# A nanobody against an Actinomycetes plasmid stabilization protein

The target is a plasmid stabilization protein from Actinomycetes, with this sequence: MSDWTWEYLPDAENVVGGLDPQIKHDVERLAQRLADAAAVKYLGDPPIHESGVSRLLDHAEGRLIVWYQEHRRLTTVLIIRVQHWPESDAP

The starting nanobody, numbered sequentially rather than by an antibody scheme, is: QVQLQESGGGSVQAGGSLKLSCAASGRTSSISVFGWFRQAPGQDREFVATIDWNGLTSYADSVKGRFTISRDNAKNTGYLQMNSLKPEDTAVYYCAAELSSLGFGGYSFDYWGQGTQVTVSS

Computed backbone of the complex, before any changes:
């Protein structure tokens, strides 16, 4: 059972406010998959005794790069930065 | 507006090295991210590497450990050091730049260069 969620940090406007709605939707689907992956990654692990926040991680997929952190104490993936580029016939 | 010009491409034997440069001109004070992409004949453009103004990097899995992206903010230039080159690295390499936001995140690469050919022979 996954108990991990995801959130934009500091908020959606600052992280994805400049993206078209379809691309924002793609980001949100990826964020959910990152949260589901974190739930599996930390399944059964004892809580860490320090901050509970990972170093800054990145994931590149399709035409997106997402930078994020895994907050183990909050069981939350924090989406911090997003980069997107158009399909190859744009130039 | 910003204009990007790649240089440093060419032909090299497998195992060799090349260093690409991307010189930016125009209103370059707004460049937040340099990126490198590549496109082989008959294929879609592939992400290679990015670097932001603080030096935070991201790489495609196919190039990790072999390629290094860097930038010189004083010269408004991005670089891609390519080591241990393989024939599958043969492609036209494009530089791209993202400008600073309008106060919102989620930037897209807005500017692209014309491309420079890299050919790696066996």
């Amino acid at each position: 059972m996954s108990d991990w969620t995801w959130e934009y940090l500091p908020d959606a406007e600052n992280v994805v406010g400049g993206l078209d709605p379809q691309i924002k939707h793609d980001v949100e689907r990826l964020a959910q998959r990152l949260a589901d992956a974190a739930a599996v990654k930390y399944l059964g692990d004892p809580p860490i005794h320090e901050s509970g926040v990972s170093r800054l991680l990145d994931h590149a997929e399709g035409r997106l790069i997402v930078w994020y952190q895994e907050h183990r104490r909050l069981t939350t993936v924090l989406i911090i930065r997003v980069q997107h580029w158009p399909e190859s016939d744009a130039p | 507006q910003v204009q990007l010009q790649e240089s440093g491409g060419g032909s090299v034997q497998a195992g060799g090295s090349l260093k690409l440069s991307c010189a930016a001109s125009g209103r370059t004070s707004s460049i937040s991210v340099f990126g490198w992409f590549r496109q082989a004949p008959g294929q879609d453009r592939e992400f290679v590497a990015t670097i932001d103004w603080n030096g935070l990097t991201s790489y495609a899995d196919s190039v990790k450990g072999r390629f290094t992206i860097s930038r010189d903010n004083a010269k408004n230039t991005g670089y891609l050091q390519m080591n241990s080159l393989k024939p599958e690295d043969t492609a036209v390499y494009y530089c791209a730049a993202e400008l600073s936001s309008l106060g919102f995140g989620g930037y897209s690469f807005d500017y692209w260069g014309q491309g420079t050919q890299v050919t790696v022979s066996s």

All structures and effects described here come from computational prediction, and no binding has been measured.

## The three CDR loops

The first mutant, p.Gly106Ser in CDR3, scores level with the starting design, which remains the baseline. Neither finds a reliable placement on the target, so the added hydroxyl has no contacts to interpret.

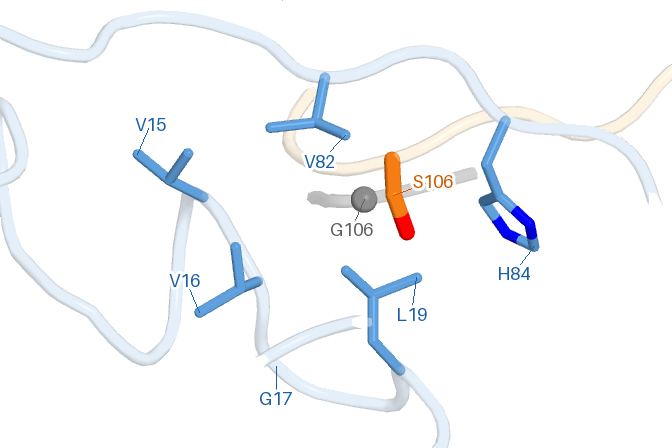
p.Gly106Ser near target Val15, Leu19 and Val82, with the old side chain gray, the new one orange and target residues blue. The close-ups each come from a single predicted structure, whose polar contacts are dashed; a bond that most other predictions lack is treated as absent in the text.

Next comes p.Ser58Leu + p.Gly105Tyr, in CDR2 and CDR3, and the predicted effect is negative. Both substitutions add bulk, but the binder's position is still uncertain and neither can be singled out. The baseline stays.

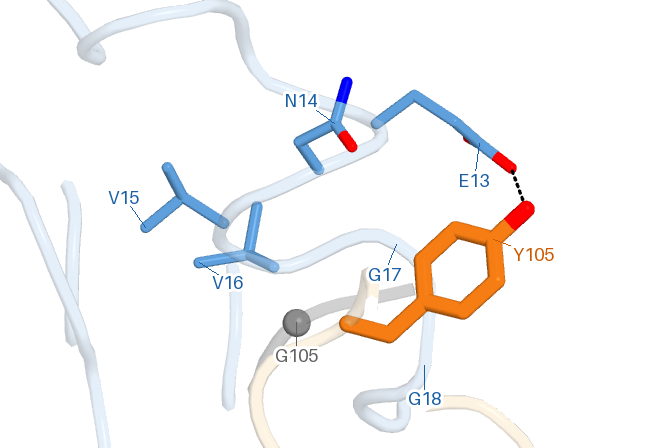
p.Gly105Tyr beside the target stretch from Glu13 to Gly18.

With p.Phe34Met + p.Tyr107Gly, in CDR1 and CDR3, the modelled interface improves. A defined binding mode appears, in which binder Gly107 hydrogen-bonds, backbone to backbone, with Val82 and His84 of a target strand. Removing the tyrosine ring may let the two main chains approach. Binder Met34 has no persistent target contact, though an indirect contribution cannot be excluded. Both substitutions enter the baseline.

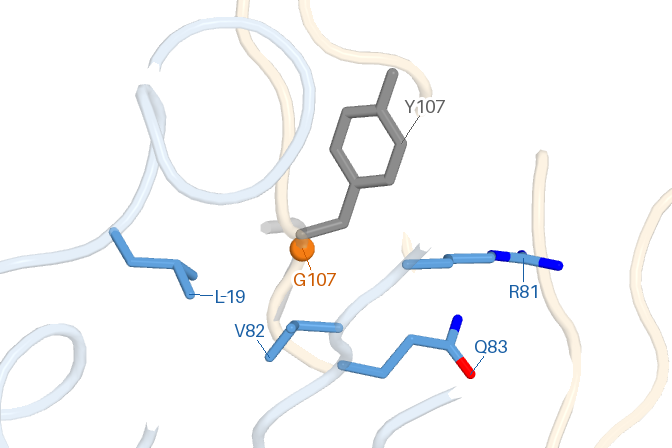
p.Tyr107Gly with target Leu19, Arg81, Val82 and Gln83.

## CDR2 and CDR3 along the target's strands

For p.Ser58Ala in CDR2, predicted binding is stronger. The serine hydrogen-bonds to target Asp58 and lies against target Trp67. Alanine gives up the bond but rests against both residues, and binder Thr50 now also reaches Trp67. A snug nonpolar fit appears to be worth more here than the hydroxyl. Ala58 is carried forward.

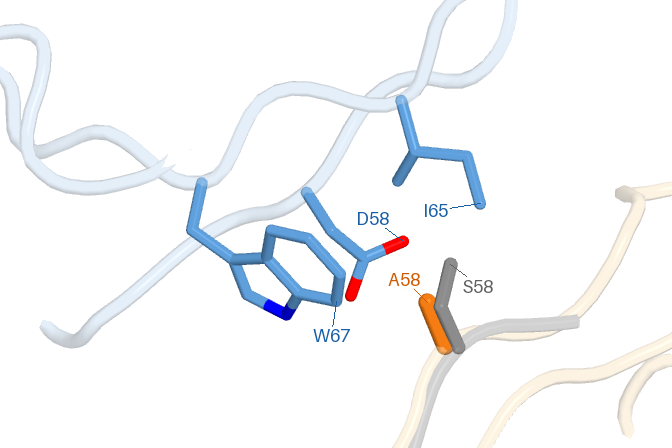
p.Ser58Ala with target Asp58, Ile65 and Trp67.

The CDR3 mutant p.Ser108Tyr scores below the baseline and is dropped. The serine hydrogen-bonds to the backbone of target His84, whereas with tyrosine the whole binder loses its reliable placement. The large, rigid ring may be hard to accommodate beside the paired backbones.

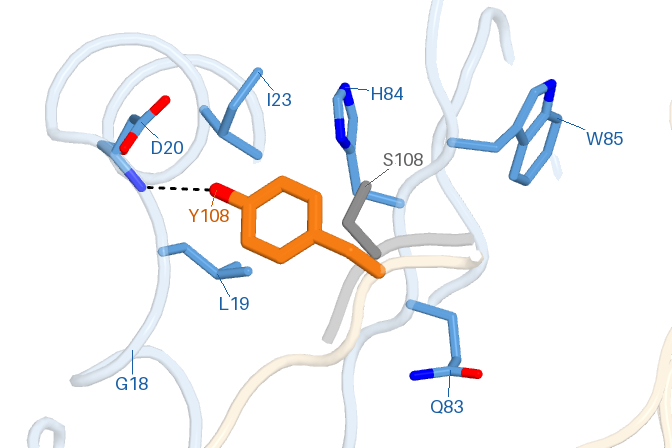
p.Ser108Tyr among target Leu19, Ile23, His84 and Trp85.

The modelled interface deteriorates with p.Leu56Phe + p.Ala58Leu + p.Ser108Thr, which spans CDR2 and CDR3. Binder Leu56 nestles against target Leu56 and Trp67, but phenylalanine only grazes target Arg81. Binder Leu58 keeps Trp67 and trades target Asp58 for Arg81, while binder Thr108 still hydrogen-bonds to target His84.

Nearby, binder Thr50 loses target Ile65 and Trp67, and like charges draw together: binder Asp61 with target Asp58, and binder Lys64 with target Arg55. The bulkier CDR2 seems to shift this face, although no substitution is isolated. None is kept.

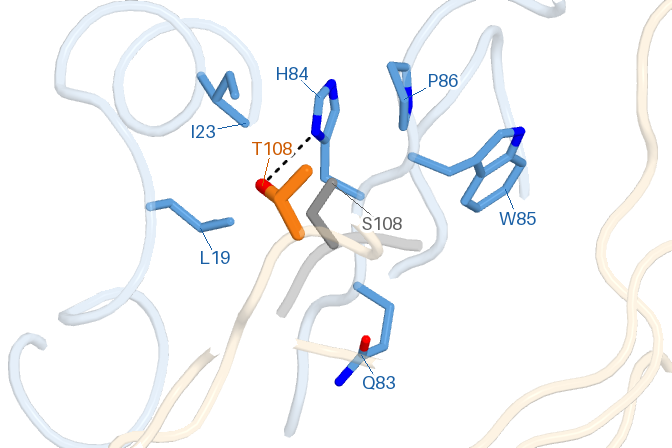
p.Ser108Thr with target Gln83, His84, Trp85 and Pro86.

In CDR2, p.Thr57Val leaves predicted binding essentially unchanged. Either residue hydrogen-bonds to target Trp67 through its own backbone, so exchanging a hydroxyl for a methyl plausibly matters little. The baseline retains threonine.

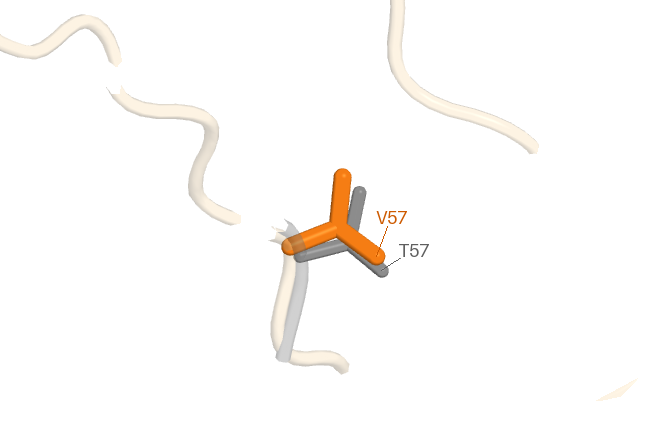
p.Thr57Val, with no target residue close enough to be drawn.

Combining CDR2 and CDR3 substitutions as p.Ala58Ser + p.Gly107Arg has a negative predicted effect. Binder Ser58 regains its hydrogen bond to target Asp58, but the contact between binder Thr50 and target Trp67 disappears, undoing the earlier gain. Binder Arg107 preserves backbone pairing with target His84, yet brings a positive charge near target Arg81. Binder Glu98 also loses its hydrogen bond to target Gln83. Both the reversion and the repulsion may contribute, and the baseline stands.

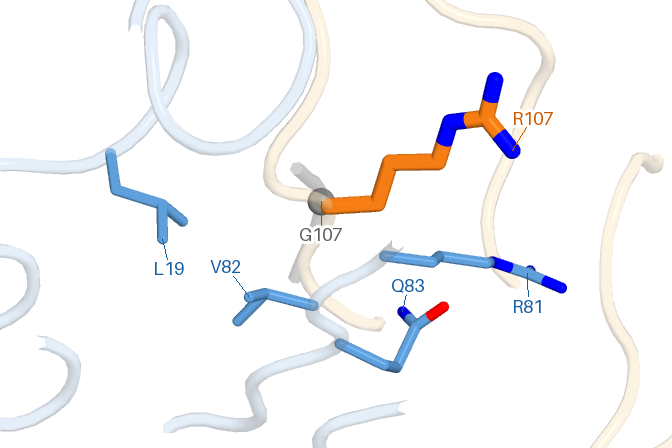
p.Gly107Arg with target Leu19, Arg81, Val82 and Gln83.

Predicted binding is much weaker for p.Asp52Asn + p.Gly105Ser + p.Phe109Met, with the first substitution in CDR2 and the others in CDR3. In the baseline, binder Asp52 forms a salt bridge with target Arg81, and binder Gly105 bonds to the backbone of target Glu13, Asn14, Gly17 and Gly18. Binder Phe109 lies against target Gln83 and Trp85 while pairing its backbone with His84.

The mutant has no dependable binding mode and is discarded. Losing the charge or the aromatic ring, or restricting the glycine's flexibility, could each be responsible.

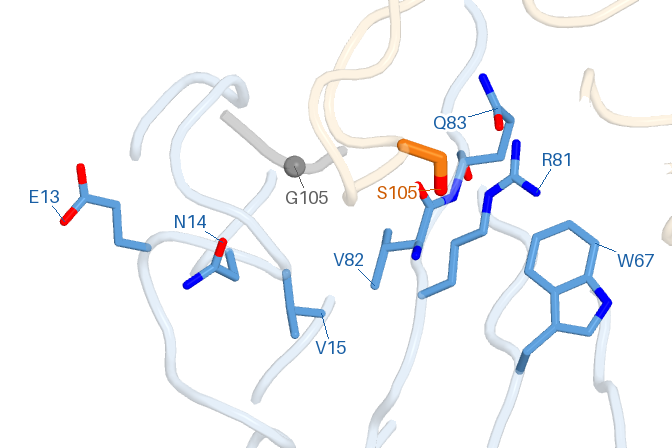
p.Gly105Ser, with the mutant laid onto the baseline's pose, near target Glu13, Asn14, Val15 and Arg81.

Back in CDR2, p.Ala58Tyr scores below the baseline. Alanine fits against target Asp58 and Trp67, but with tyrosine the complex no longer settles into a clear arrangement. As the sole substitution, it suggests that this site lacks room for a ring. Alanine stays.

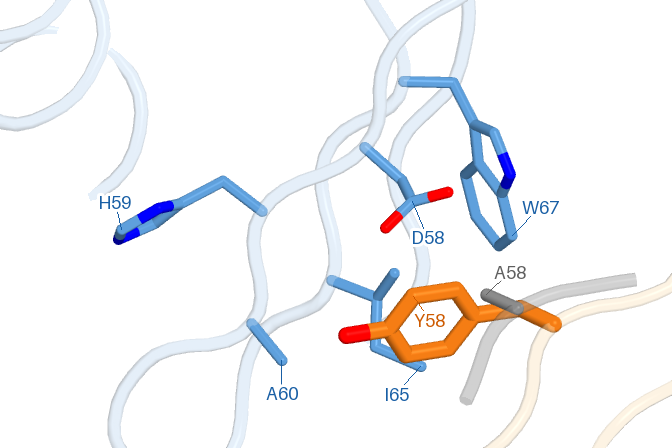
p.Ala58Tyr with target Asp58, Ala60, Ile65 and Trp67.

With p.Gly107Pro in CDR3, predicted binding is weaker. Proline touches target Gln83, but the glycine's backbone bond to target His84 is gone. Binder Phe104 also loses target Glu13, and binder Gly105 loses its bonds to Glu13 and Gly17. Proline lacks an amide hydrogen and restricts the main chain, which probably disturbs the loop's fit. New bonds from binder Tyr59 and Lys64 to target Asp58 do not compensate, so glycine is retained.

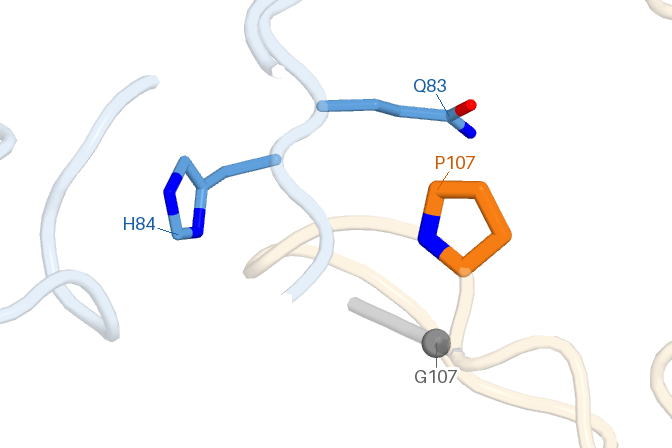
p.Gly107Pro, with the baseline binder laid onto the mutant's pose, beside target Gln83 and His84.

## Around target Arg81 and the Glu13 to Leu19 stretch

The CDR1 mutant p.Val33Ser scores far above the baseline. Valine merely rests against target Gln83, while serine hydrogen-bonds to both Gln83 and Arg81. Binder Glu98 gains a salt bridge with Arg81 as well. A small hydroxyl-bearing side chain seems to complete a polar network that the branched hydrocarbon cannot join. This mutant becomes the baseline.

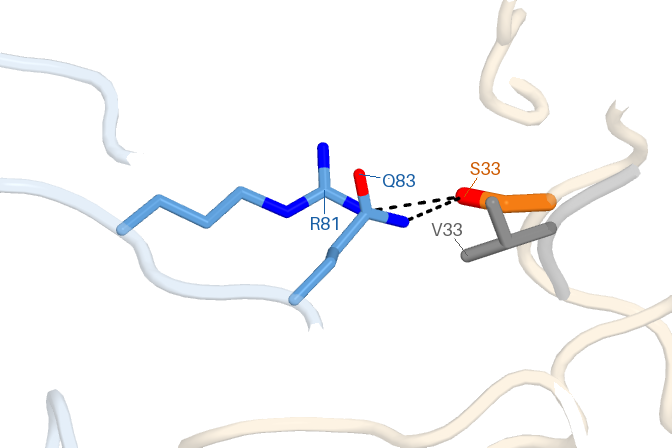
p.Val33Ser with target Arg81 and Gln83.

The predicted effect of p.Ser108Leu, in CDR3, is neutral. The serine's hydrogen bonds to target His84 give way to leucine packing against His84 and Trp85, and binder Gly105 loses its backbone bond to target Gly18. Gains and losses appear to balance, so the earlier trouble with tyrosine is unlikely to reflect a strict need for serine. The baseline is unchanged.

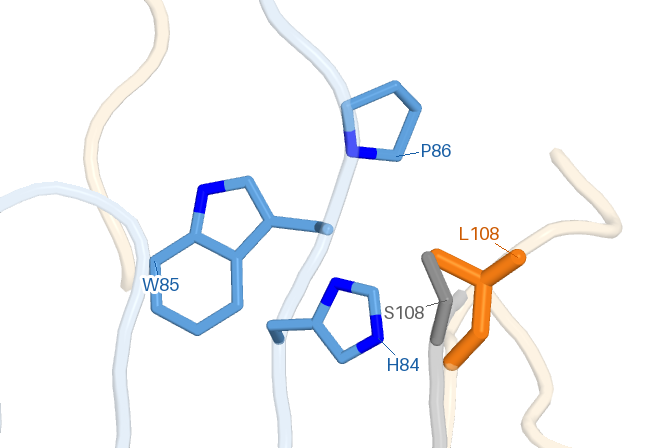
p.Ser108Leu with target His84, Trp85 and Pro86.

Under p.Ala58Asn + p.Gly106Phe, in CDR2 and CDR3, the modelled interface deteriorates. Binder Asn58 keeps the alanine's neighbours and adds a hydrogen bond to target Asp58. Binder Phe106 spreads over target Val15 through Leu19, but the glycine's backbone bond to Val15 is lost. Binder Phe104 shifts from target Glu13 and Gly17 to Asn14, and the contact between binder Leu56 and target Leu56 disappears. The extra contact area may come at the cost of the loop's fit, though the two effects cannot be separated. Neither substitution is adopted.

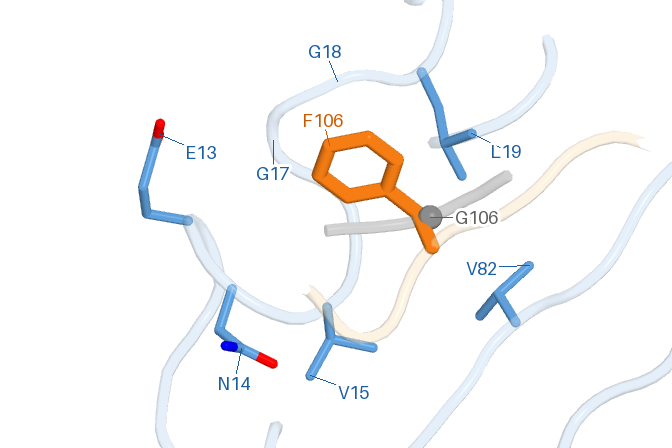
p.Gly106Phe with target Val15, Gly17, Gly18, Leu19 and Val82.

Another CDR3 mutant, p.Phe104Tyr, scores about the same as the baseline. The ring moves from target Glu13 and Gly17 to Gly18, and binder Gly105 loses its backbone bond to Gly17. The added hydroxyl finds no target partner, and this edge of the interface seems tolerant of small shifts. Phenylalanine remains.

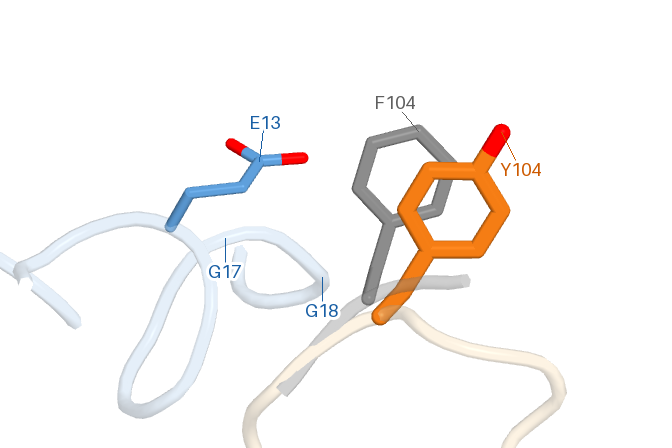
p.Phe104Tyr with target Glu13, Gly17 and Gly18.

For p.Ser33Arg + p.Gly105Lys, in CDR1 and CDR3, the predicted effect is strongly negative. Binder Arg33 still hydrogen-bonds to target Gln83, but sets its positive charge beside target Arg81. Binder Lys105 also lies against Arg81, and its backbone bonds to target Asn14 in place of Glu13, Gly17 and Gly18. Binder Glu98 loses both its salt bridge to Arg81 and its bond to Gln83. Crowding an arginine with more positive charge is a likely cause, and the pair is rejected.

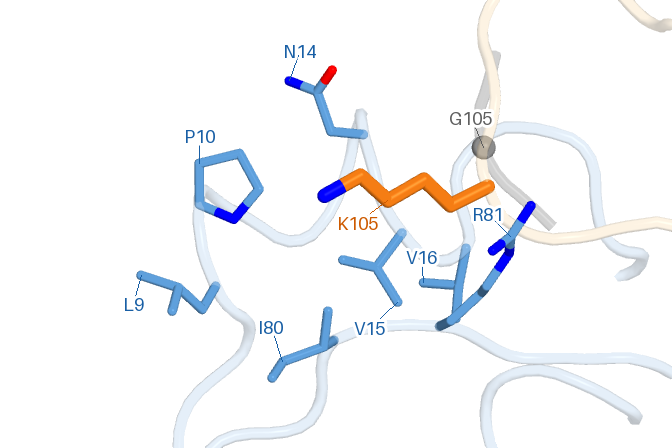
p.Gly105Lys with target Asn14, Val15, Ile80 and Arg81.

The CDR2 mutant p.Asp52Tyr + p.Ala58Tyr falls far below the baseline. It removes the acid that pairs with target Arg81 and the small side chain that fits against target Asp58 and Trp67, and no reliable binding mode remains. Tyr58 is already unfavorable alone in an earlier baseline, so the share due to losing binder Asp52 is uncertain. Neither is carried forward.

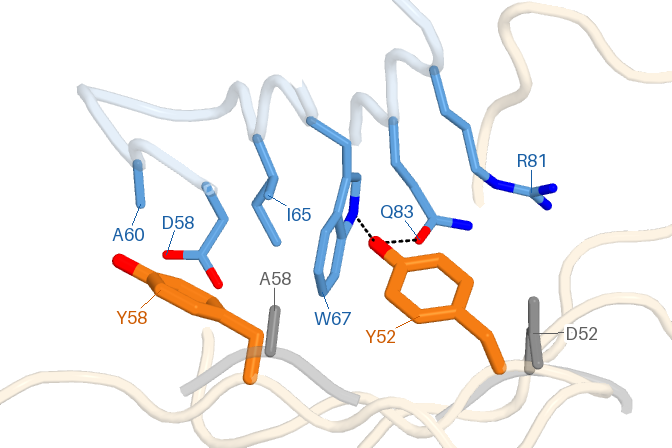
p.Asp52Tyr + p.Ala58Tyr with target Asp58, Ile65, Trp67, Arg81 and Gln83.

With p.Leu102Arg + p.Gly105Thr + p.Gly106Ser, all in CDR3, predicted binding is stronger. Binder position 102 has no lasting target contact before or after. Binder Thr105 exchanges the glycine's bonds to target Glu13, Gly17 and Gly18 for hydrogen bonds to the backbone of Asn14 and Ile80, and its own backbone bonds to Arg81. Binder Ser106 hydrogen-bonds to the backbone of target Val15 and Val82 and sits against Leu19 and Val82. Binder Leu56 again loses target Leu56.

The small hydroxyl side chains appear to tie the target's short helix and its strand to the same loop. Credit belongs to the set, since Ser106 is tested alone only in the unplaced starting design, where it makes no difference. All three substitutions are kept.

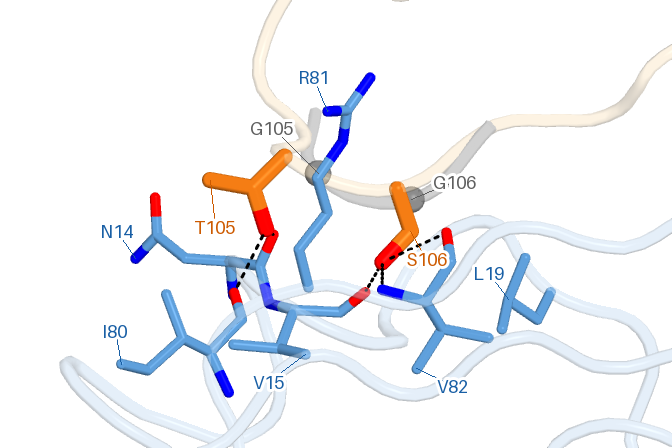
p.Gly105Thr + p.Gly106Ser, with the earlier binder laid onto the mutant's pose, near target Asn14, Val15, Ile80, Arg81 and Val82.

## The whole interface

This last mutant is the best design overall, scoring far above the start with a confidently modelled interface. It carries p.Val33Ser + p.Phe34Met + p.Ser58Ala + p.Leu102Arg + p.Gly105Thr + p.Gly106Ser + p.Tyr107Gly.

Its sequence is: QVQLQESGGGSVQAGGSLKLSCAASGRTSSISSMGWFRQAPGQDREFVATIDWNGLTAYADSVKGRFTISRDNAKNTGYLQMNSLKPEDTAVYYCAAELSSRGFTSGSFDYWGQGTQVTVSS

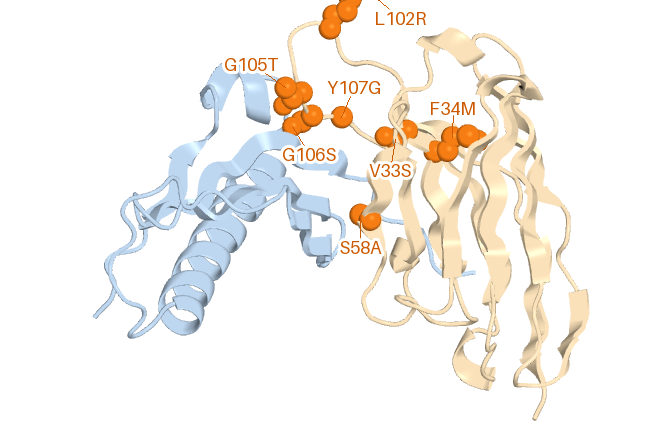
The final complex, with the target pale blue, the binder pale orange and side chains that differ from the start shown as orange spheres.

The predictions favor a CDR3 that runs closely along the target strand from Ile80 to His84. Binder Gly107 and Phe109 supply backbone pairing, while the small polar Thr105 and Ser106 also reach the backbone of target Asn14 and Val15. Binder position 108 accepts serine or leucine, and position 104 either phenylalanine or tyrosine.

Around target Arg81 and Gln83, the predictions favor acids and a small hydrogen-bonding residue: binder Asp52, Glu98 and Ser33. Of these, only Ser33 is supported by a substitution made alone.

Nonpolar contacts complete the modelled interface. Binder Leu56 and Ala58 meet target Trp67, with alanine the preferred residue among those tried at 58. Binder Phe109 and the framework residues Phe37, Phe47 and Trp112 gather around target Trp85.

The predictions argue against tyrosine at binder position 58 or 108 and proline at 107. From combined mutants, and so less certainly, they also disfavor extra bulk in CDR2, loss of binder Asp52, and added positive charge beside target Arg81.